# Shaping a nanobody against a (2Fe-2S)-binding protein

The target is a (2Fe-2S)-binding protein from Actinomycetes, or possibly one domain of it.

Target sequence: MAHVLRQVTEDLILIAMGGRRVLAQADCPHRGGRLLFSHVNERTLRISCPLHLSSFDIVDGKVASGPACDPLRIHAVLPEEGELP

The site lies near the target's C-terminus, along a strand and its flanking loops, with a few N-terminal residues alongside. It mixes nonpolar side chains with charged ones and exposed backbone. The binder is a 126-residue nanobody, numbered sequentially rather than by an antibody scheme.

Starting binder: EVQLQASGGGLVQAGGSLRLSCAASGRTSSIKAMAWFRQAPGKEREFVTAIILDIGYRSYTDSVKGRFTISRDNAKNTVYLEMNSLKPEDTAVYYCATKTPWNPRPITDEGAYDYWGQGTQVTVSS

Predicted starting complex, target first:
């Protein structure tokens, strides 16, 4: 499996790629685009919102590019091993 | 701020069971996860289990899987650790901890947790 994007609750999305597993806000902080439908770059560990193409580093949530000014809020970082939510 | 009261420790024979409680008070609505860590004499404190309250996701260290269960009450202010099939190597002070801020540390890392209880002693005799 190269990556997993999974809606966990209305407000939380699971992003699993590159050995990282994070629970983050499900809606883009820019204008609320649904991050479930994002493009991912597994090499750079970035997720790109489909609405206005803001992209975020999943390691720390920082804006990598695009119109967003606020970071992606990371709710929790899950263990690298074990079951996914 | 959050205050944590851990209780339920004691002396039990190998193969026995105990139930630990961790009651949170203060600004409890901000709590994102609760965890148990333990520290045996002469050893570093280690992760035992955690629960992410919003989704009920549970993680356990390998040595306790199948024997320990973390659970919560309906109000999400108290978590429990049900410990079954106890072994002498489970002897330790058990600490509960809570995570309130967003941070990029894994939930198995002590550094992910903001508030800590004083601990409760569990002693398993052979």
């Amino acid at each position: 499996m190269a990556h997993v994007l999974r809606q966990v609750t209305e407000d939380l999305i699971l992003i699993a790629m590159g050995g990282r597993r994070v629970l983050a806000q499900a809606d883009c902080p820019h204008r609320g685009g649904r991050l479930l439908f994002s493009h991912v770059n597994e090499r750079t560990l970035r997720i790109s919102c489909p609405l206005h193409l803001s992209s975020f580093d999943i390691v720390d949530g920082k804006v990598a590019s695009g119109p967003a000014c606020d970071p992606l809020r990371i709710h929790a970082v899950l263990p690298e091993e074990g079951e996914l939510p | 701020e959050v205050q944590l009261q851990a209780s339920g420790g004691g002396l039990v024979q190998a193969g026995g069971s105990l139930r630990l409680s961790c009651a949170a008070s203060g600004r409890t609505s901000s709590i994102k996860a609760m965890a148990w860590f333990r520290q045996a004499p002469g050893k570093e404190r280690e992760f035992v289990t955690a629960i992410i309250l919003d989704i009920g996701y549970r993680s356990y260290t390998d040595s306790v899987k199948g024997r320990f269960t973390i659970s919560r009450d309906n109000a999400k202010n108290t978590v429990y650790l049900e410990m079954n099939s106890l072994k002498p190597e489970d002897t330790a002070v058990y600490y509960c901890a809570t995570k309130t801020p967003w941070n990029p540390r894994p939930i198995t890392d002590e550094g992910a947790y903001d508030y800590w209880g004083q601990g409760t002693q569990v002693t398993v005799s052979s």

Every structure and binding outcome here is computed, and none is measured. Each trial makes one or more swaps in the parent sequence, meaning the best design so far, and is compared with it. Swapped residues always belong to the binder.

## CDR2 and the target's tail

Trial 1 is Tyr57Leu, in CDR2. The tyrosine lies against the target's Leu78 and Pro85 and hydrogen-bonds to the backbone of Glu83. According to the prediction, the swap makes the binder worse at holding the target, so it is dropped. Leucine keeps only Leu78, although the binder's Pro104 now meets target Ile74. Shorter and without a hydroxyl, leucine probably cannot bridge strand and tail.

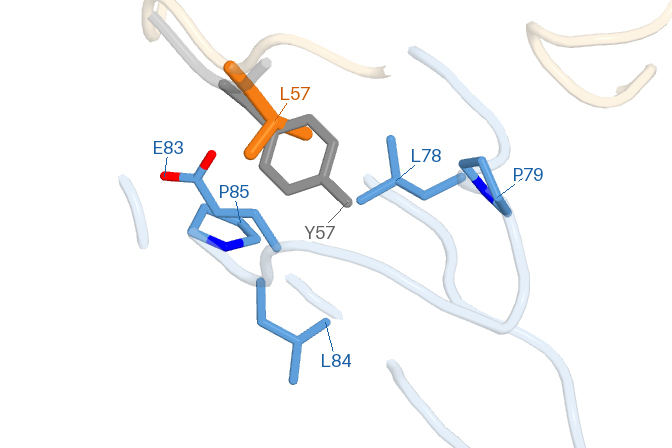
Tyr57Leu near target Leu78, Glu83 and Pro85, with the old side chain gray, the new one orange and target residues blue. Here and below, any dashes link polar atoms that lie close in one sampled model; the text counts only contacts that most of the models share.

## CDR3 and its neighbors along the strand

Trial 2 is Asn103Gln, in CDR3, where asparagine only grazes the target's Ile74 and Val77. The mutation is predicted to leave affinity about the same, and the parent sequence stands. Glutamine makes no lasting contact, and there is apparently little to lose.

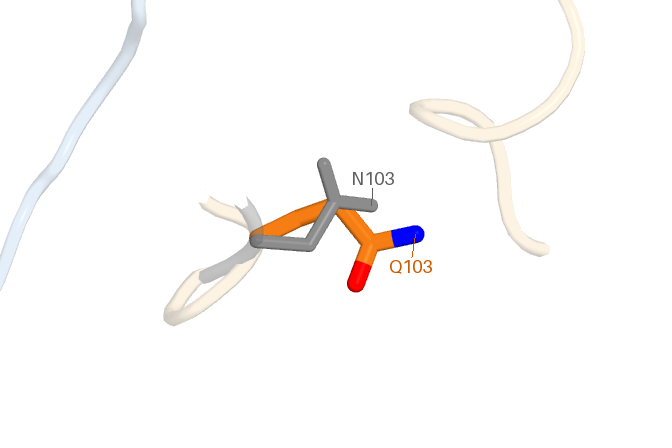
Asn103Gln, with no target residue close enough to draw.

Trial 3 combines Tyr57Arg, Asn103Gln and Ile107Met. The first two positions touch the target as before, while Ile107, in CDR3, pairs backbone to backbone with target Val77 and rests on Pro79. Given these swaps, the binder is expected to bind far worse, and they are discarded. No reliable docking emerges. Since Asn103Gln appears harmless alone, suspicion falls on the other two.

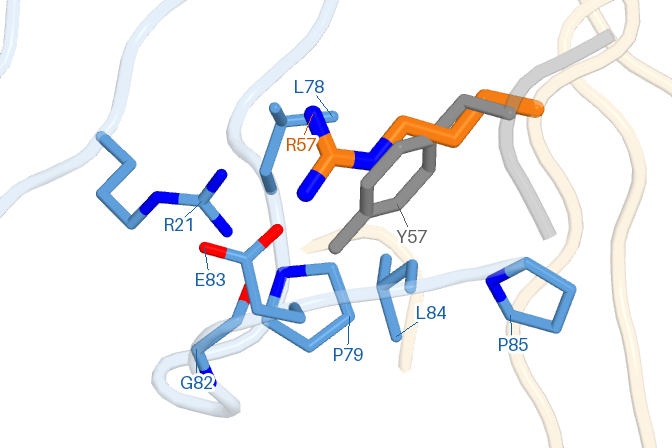
Tyr57Arg among target Leu78, Pro79, Glu83 and Pro85.

Trial 4 makes Ile55Met, Trp102Gln and Thr108Trp. In CDR2, Ile55 touches the target's Val8 and Pro85. In CDR3, Trp102 covers Arg73, Ile74 and His75, and Thr108 meets Pro79. For this variant, predicted affinity falls steeply, and the parent sequence stays. Its placement is too uncertain to read. Disturbing three separate patches may be too much, but no single swap can be blamed.

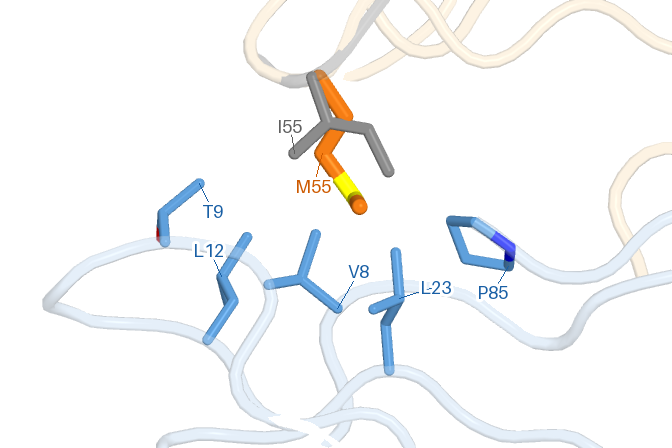
Ile55Met, laid onto the parent's pose, near target Val8, Leu23 and Pro85.

Trial 5 is Asn103Ser, again replacing the asparagine that skims target Ile74 and Val77. The modelled consequence is strengthened binding, and this becomes the parent sequence. Ser103 forms a backbone-to-backbone hydrogen bond with Ile74, while the binder's Asp54 loses its bond to target His75. A small side chain plausibly lets the loop settle closer, which the longer glutamine would not.

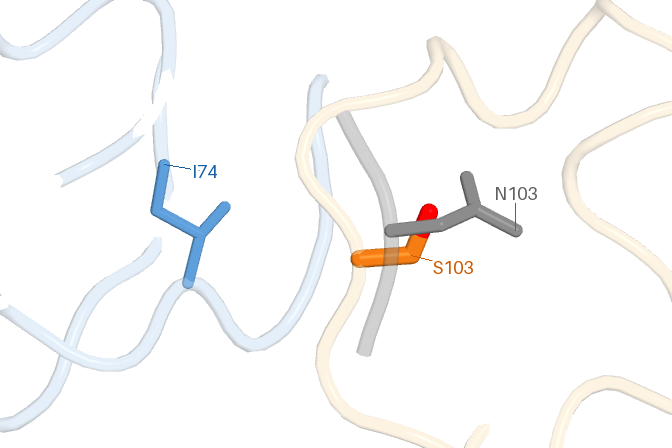
Asn103Ser beside target Ile74.

Trial 6 brings together Lys32Arg, Pro106Asp and Ile107Lys. Lys32, in CDR1, leans on the target's His75, while Pro106 sits against Val77 and Ile107 pairs with that residue's backbone. The prediction has the binder holding the target far less well, so nothing is kept. There is no trustworthy pose to inspect. Charges may be costly against nonpolar Val77 and Pro79, and losing a proline may loosen the loop.

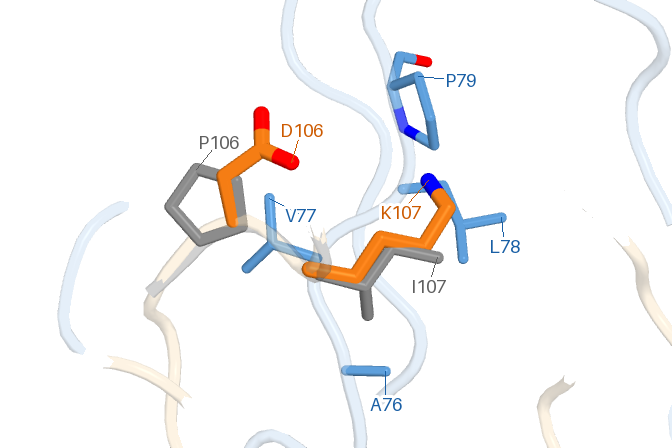
Ile107Lys and Pro106Asp, laid onto the parent's pose, along target Ala76 to Pro79.

Trial 7 is Tyr57Asn with Ser59Arg and Ser103Glu. Tyr57 spans the target's Leu78, Glu83 and Pro85, its CDR2 neighbor Ser59 brushes Pro79, and Ser103 bonds to the Ile74 backbone. These mutations are expected to compromise affinity severely and are set aside. The model cannot place the binder with confidence, so contacts offer no explanation.

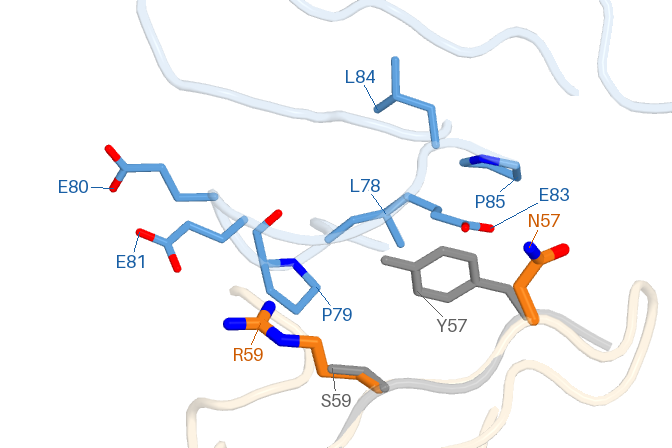
Tyr57Asn and Ser59Arg, laid onto the parent's pose, near target Leu78, Pro79, Glu81 and Pro85.

Trial 8 makes Lys32Gln, Pro104Ala and Ile107Arg. The old residues meet the target at His75, at Asp60, and at Val77 and Pro79, respectively. With these swaps, the binder is predicted to bind much more weakly, and the parent sequence is unchanged. Again the docking is unresolved. As in trial 6, a proline goes and position 107 gains a charge, but Lys32 changes both times too, so the cause remains open.

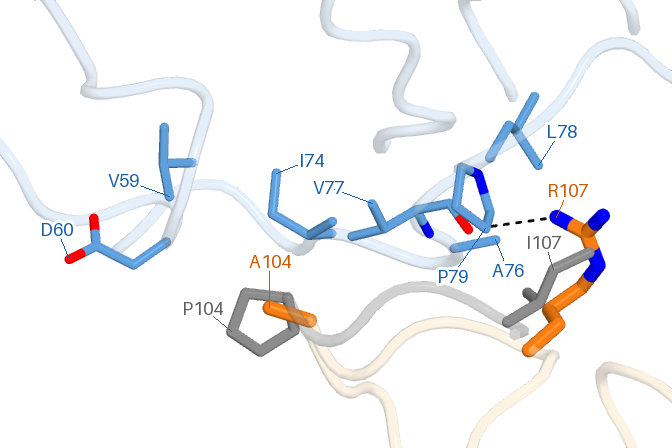
Ile107Arg and Pro104Ala near target Asp60, Ile74, Val77 and Pro79.

Trial 9 is Pro101Ser, at a CDR3 position with no stable hold on the target. Predicted affinity stays about level, and the swap is not adopted. Serine makes no consistent contact either. The loop seems not to need this particular proline's rigidity.

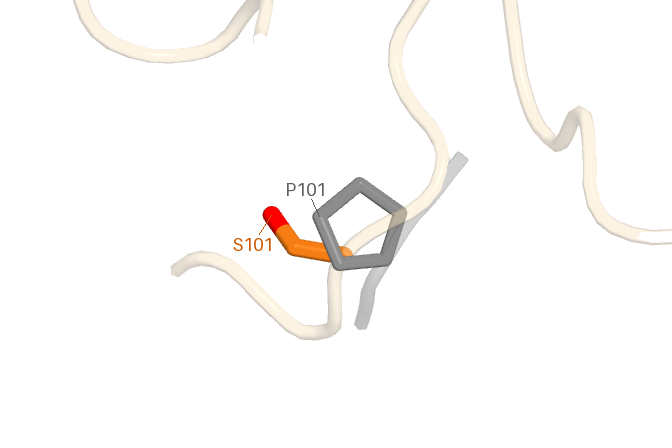
Pro101Ser, with no target residue within drawing range.

## Where side chains meet the target's backbone

Trial 10 is Tyr57Lys, replacing the ring that touches target Leu78 and Pro85 and bonds to the Glu83 backbone. The computed consequence is greatly weakened binding, so tyrosine stays. Lysine keeps the hydrogen bond but loses both nonpolar contacts. Together with trial 1, this suggests that covering the nonpolar patch matters more than the bond.

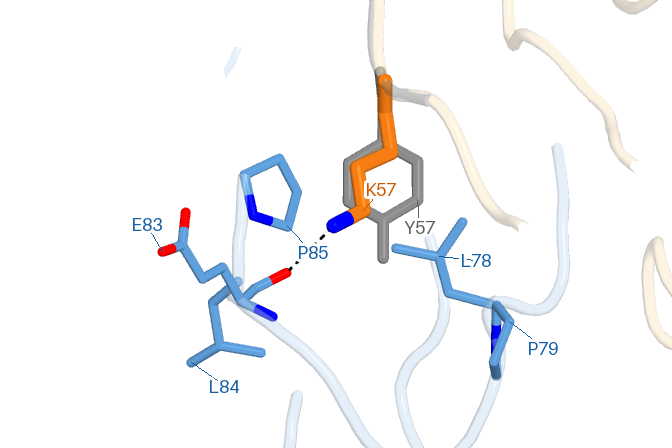
Tyr57Lys near target Leu78, Glu83 and Pro85.

Trial 11 is Lys99Arg, in CDR3. In the current parent sequence, the lysine hydrogen-bonds to the backbone of target His75. According to the prediction, the swap loosens the binder's hold, and it is rejected. Arginine only skims His75 and Ala76, and the binder's Ile55 loses target Pro85. The charge is unchanged, so the broad guanidinium group probably fits poorly where a compact amine reaches the backbone.

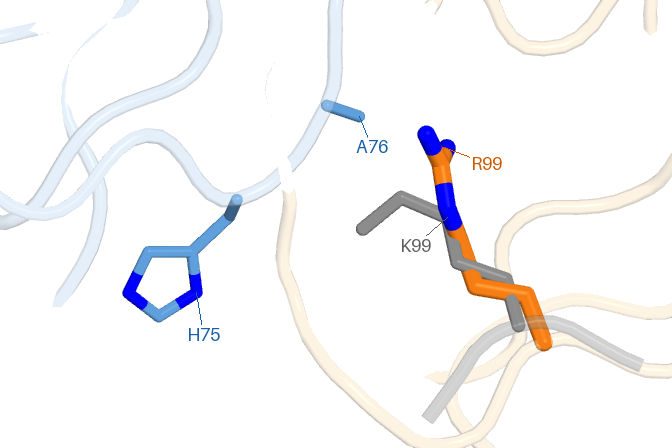
Lys99Arg beside target His75 and Ala76.

Trial 12 changes CDR3 with Ser103Ile, Pro104Tyr and Ile107Val. Ser103 and Ile107 pair with the backbones of target Ile74 and Val77, and Pro104 touches Asp60. The mutations are predicted to cut affinity sharply, and none is retained. No dependable arrangement is found. Extra bulk at 103 and 104 could push the loop off the strand, though the swaps cannot be separated.

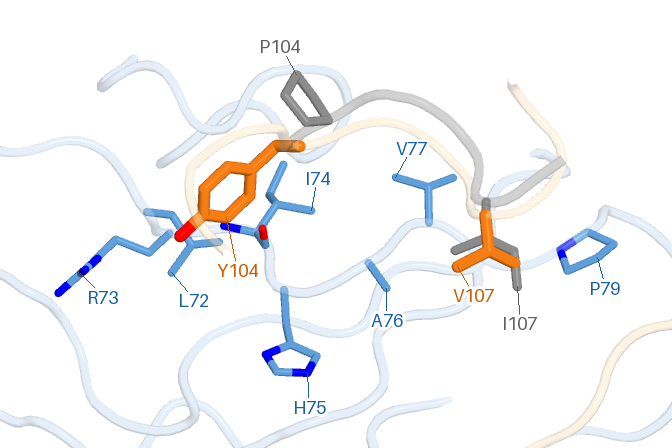
Pro104Tyr and Ile107Val, laid onto the parent's pose, along target Arg73 to Val77 and Pro79.

## The two ends of the strand

Trial 13 combines Asp54Ser, Trp102Asp and Ser103Glu. Asp54, in CDR2, lies at the fringe of the target's Leu12 and His75, Trp102 covers Arg73 through His75, and Ser103 bonds to Ile74. So altered, the binder is expected to bind about as well as before, and the parent sequence remains. Ser54 hydrogen-bonds to His75, Asp102 still touches Arg73 and Ile74, and Glu103 gives up the backbone bond. Gains may offset losses, perhaps helped by negative charge near Arg73.

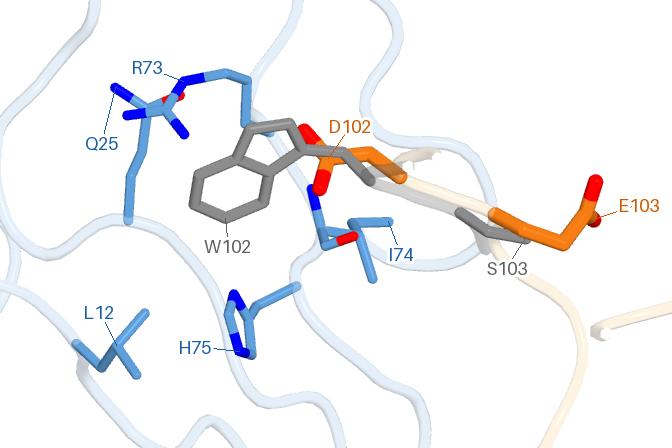
Trp102Asp and Ser103Glu near target Arg73, Ile74 and His75.

Trial 14 is Thr108Tyr, where threonine rests against target Pro79. Predicted affinity falls, so threonine stays. Tyrosine still meets Pro79, but other contacts shift. The binder's Ile55 trades target Pro85 for Leu84, Tyr57 bonds to the backbones of Pro79 and Gly82 instead of Glu83, and Lys32 loses His75. The larger ring seems to force a less favorable fit.

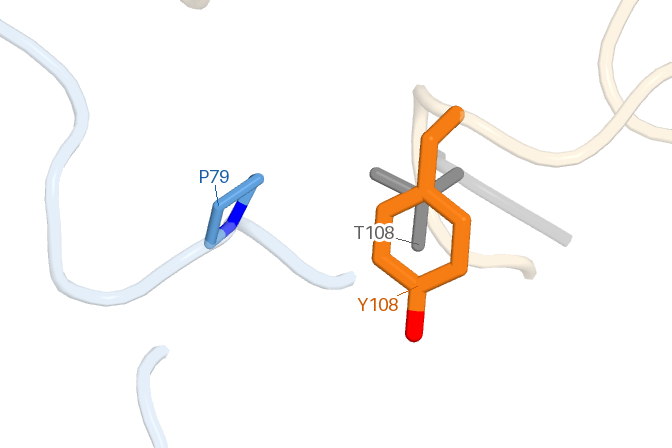
Thr108Tyr against target Pro79.

## The N-terminal patch and the surface around Arg73

Trial 15 reworks CDR2 with Ile52Val, Asp54Gln and Tyr57Asn. Ile52 touches the target's Leu23, Asp54 is marginally near Leu12 and His75, and Tyr57 bridges Leu78 and the tail. The predicted consequence is stronger binding, and all three enter the parent sequence. Gln54 hydrogen-bonds to target Thr9 and lies against Thr9 and Leu12. Val52 makes only glancing contacts, and Asn57 keeps just Leu78. Elsewhere, Ile107 gains target Ala76 and Ile55 loses Val8. Glutamine's longer, neutral side chain may outweigh the losses at 57, but no variant isolates it.

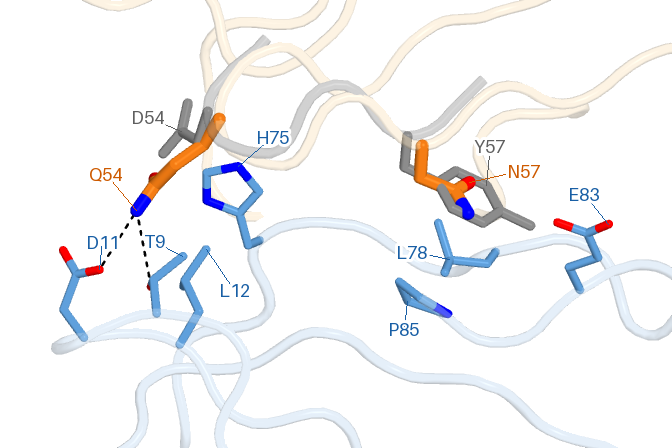
Tyr57Asn and Asp54Gln near target Thr9, Leu12, Leu78 and Pro85.

Trial 16 makes Trp102Phe, Ser103Asn and Pro106Arg. Trp102 now touches target Leu12 as well as Arg73 through His75, Ser103 bonds to Ile74, and Pro106 sits against Val77. According to the prediction, the binder becomes far worse at holding the target, and the swaps are dropped. No credible pose results. The set undoes trial 5 and puts a charge where proline meets Val77, and either could contribute.

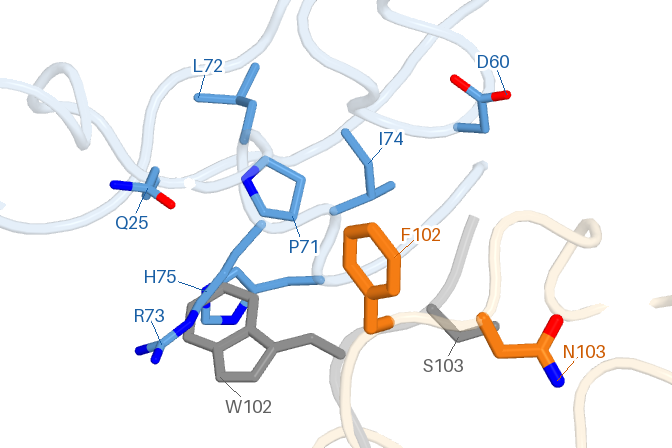
Trp102Phe and Ser103Asn near target Arg73, Ile74 and His75.

Trial 17 is Asn57Tyr with Pro101Ser and Trp102Phe. Asn57 touches only Leu78 on the target, Pro101 grazes His75, and Trp102 covers Leu12 and Arg73 through His75. The mutations are predicted to boost affinity, giving a new parent sequence. Tyr57 spreads over Leu78, Pro79 and Pro85, Ser101 stays peripheral, and Phe102 keeps Arg73 and Ile74. Ile55 regains target Val8. However, Gln54 no longer presses against Thr9, Ser103 loses its bond to Ile74, and Ile107 loses Ala76. The restored tyrosine is a plausible cause given trials 1 and 10, though the credit cannot be divided.

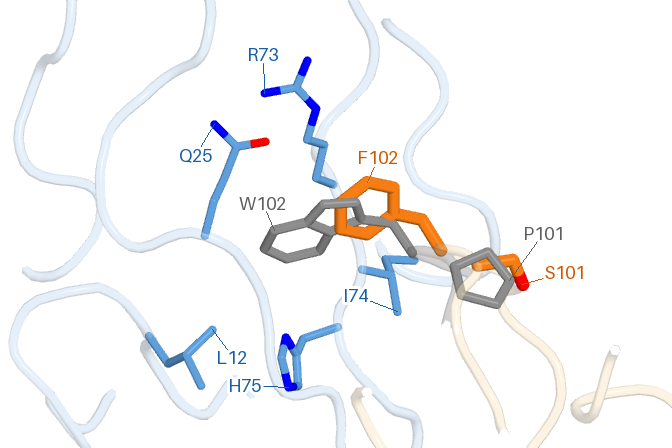
Trp102Phe and Pro101Ser near target Leu12, Arg73, Ile74 and His75.

Trial 18 is Phe102Arg, replacing the ring against target Arg73 and Ile74. With this swap, the binder is predicted to bind worse, so phenylalanine stays. Arg102 puts its positive charge beside Arg73, and repulsion is a likely cause, consistent with aspartate being tolerated here in trial 13. Tyr57 regains its bond to target Glu83, but Lys99 trades its His75 bond for contact with Ala76, Ser59 loses Pro79, and Pro104 loses Asp60.

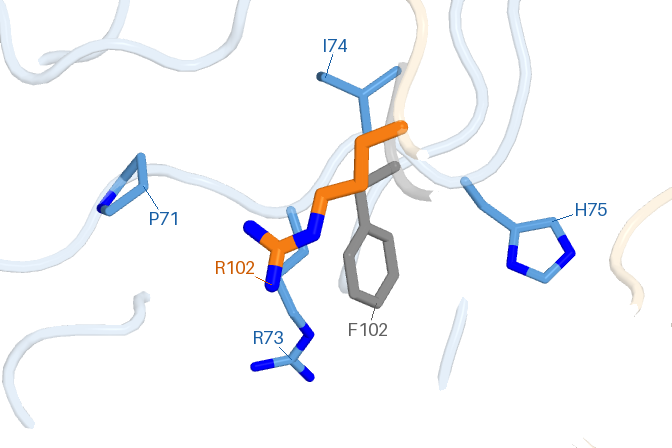
Phe102Arg beside target Arg73, Ile74 and His75.

## The interface as a whole

The best design comes from trial 17 and carries Ile52Val, Asp54Gln, Pro101Ser, Trp102Phe and Asn103Ser. It is predicted to bind far better than the starting binder, with a confidently modelled interface.

Best design: EVQLQASGGGLVQAGGSLRLSCAASGRTSSIKAMAWFRQAPGKEREFVTAIVLQIGYRSYTDSVKGRFTISRDNAKNTVYLEMNSLKPEDTAVYYCATKTSFSPRPITDEGAYDYWGQGTQVTVSS

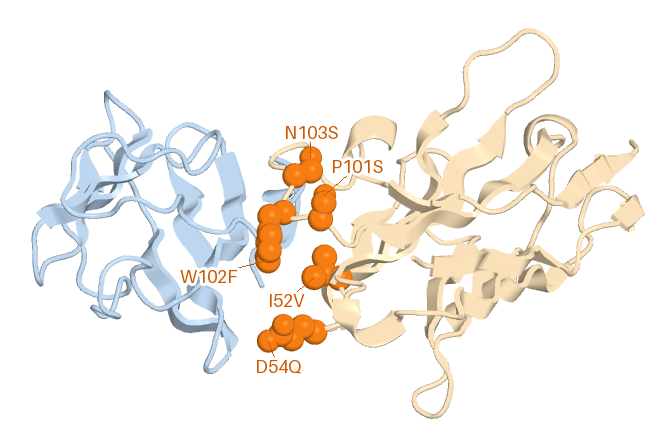
The whole complex, with the target pale blue, the binder pale orange and side chains that differ from the start as orange spheres.

The predictions favor a binder that follows the target from Arg73 to Pro79. Its Ile107 pairs with the backbone of Val77, Lys99 bonds to the backbone of His75, and Lys32 leans on His75. Pro104 meets Asp60, Pro106 meets Val77, and compact Thr108 joins Ser59 at Pro79. Position 103 does well with a small serine, although its backbone bond does not persist. Position 102 accepts an aromatic ring against Arg73 and Ile74.

In CDR2, the predictions favor nonpolar coverage, with Tyr57 across the target's Leu78, Pro79 and Pro85, and Ile55 against Val8, Leu23 and Pro85. A longer, neutral polar residue at 54, here glutamine, reaches Thr9 and Leu12.

They disfavor positive charge beside Arg73, leucine or lysine at 57, arginine at 99 and a bulky ring at 108. Every variant altering Pro104, Pro106 or Ile107 is predicted to bind far worse, but each carries other swaps, so leaving those three alone is a precaution rather than an established rule.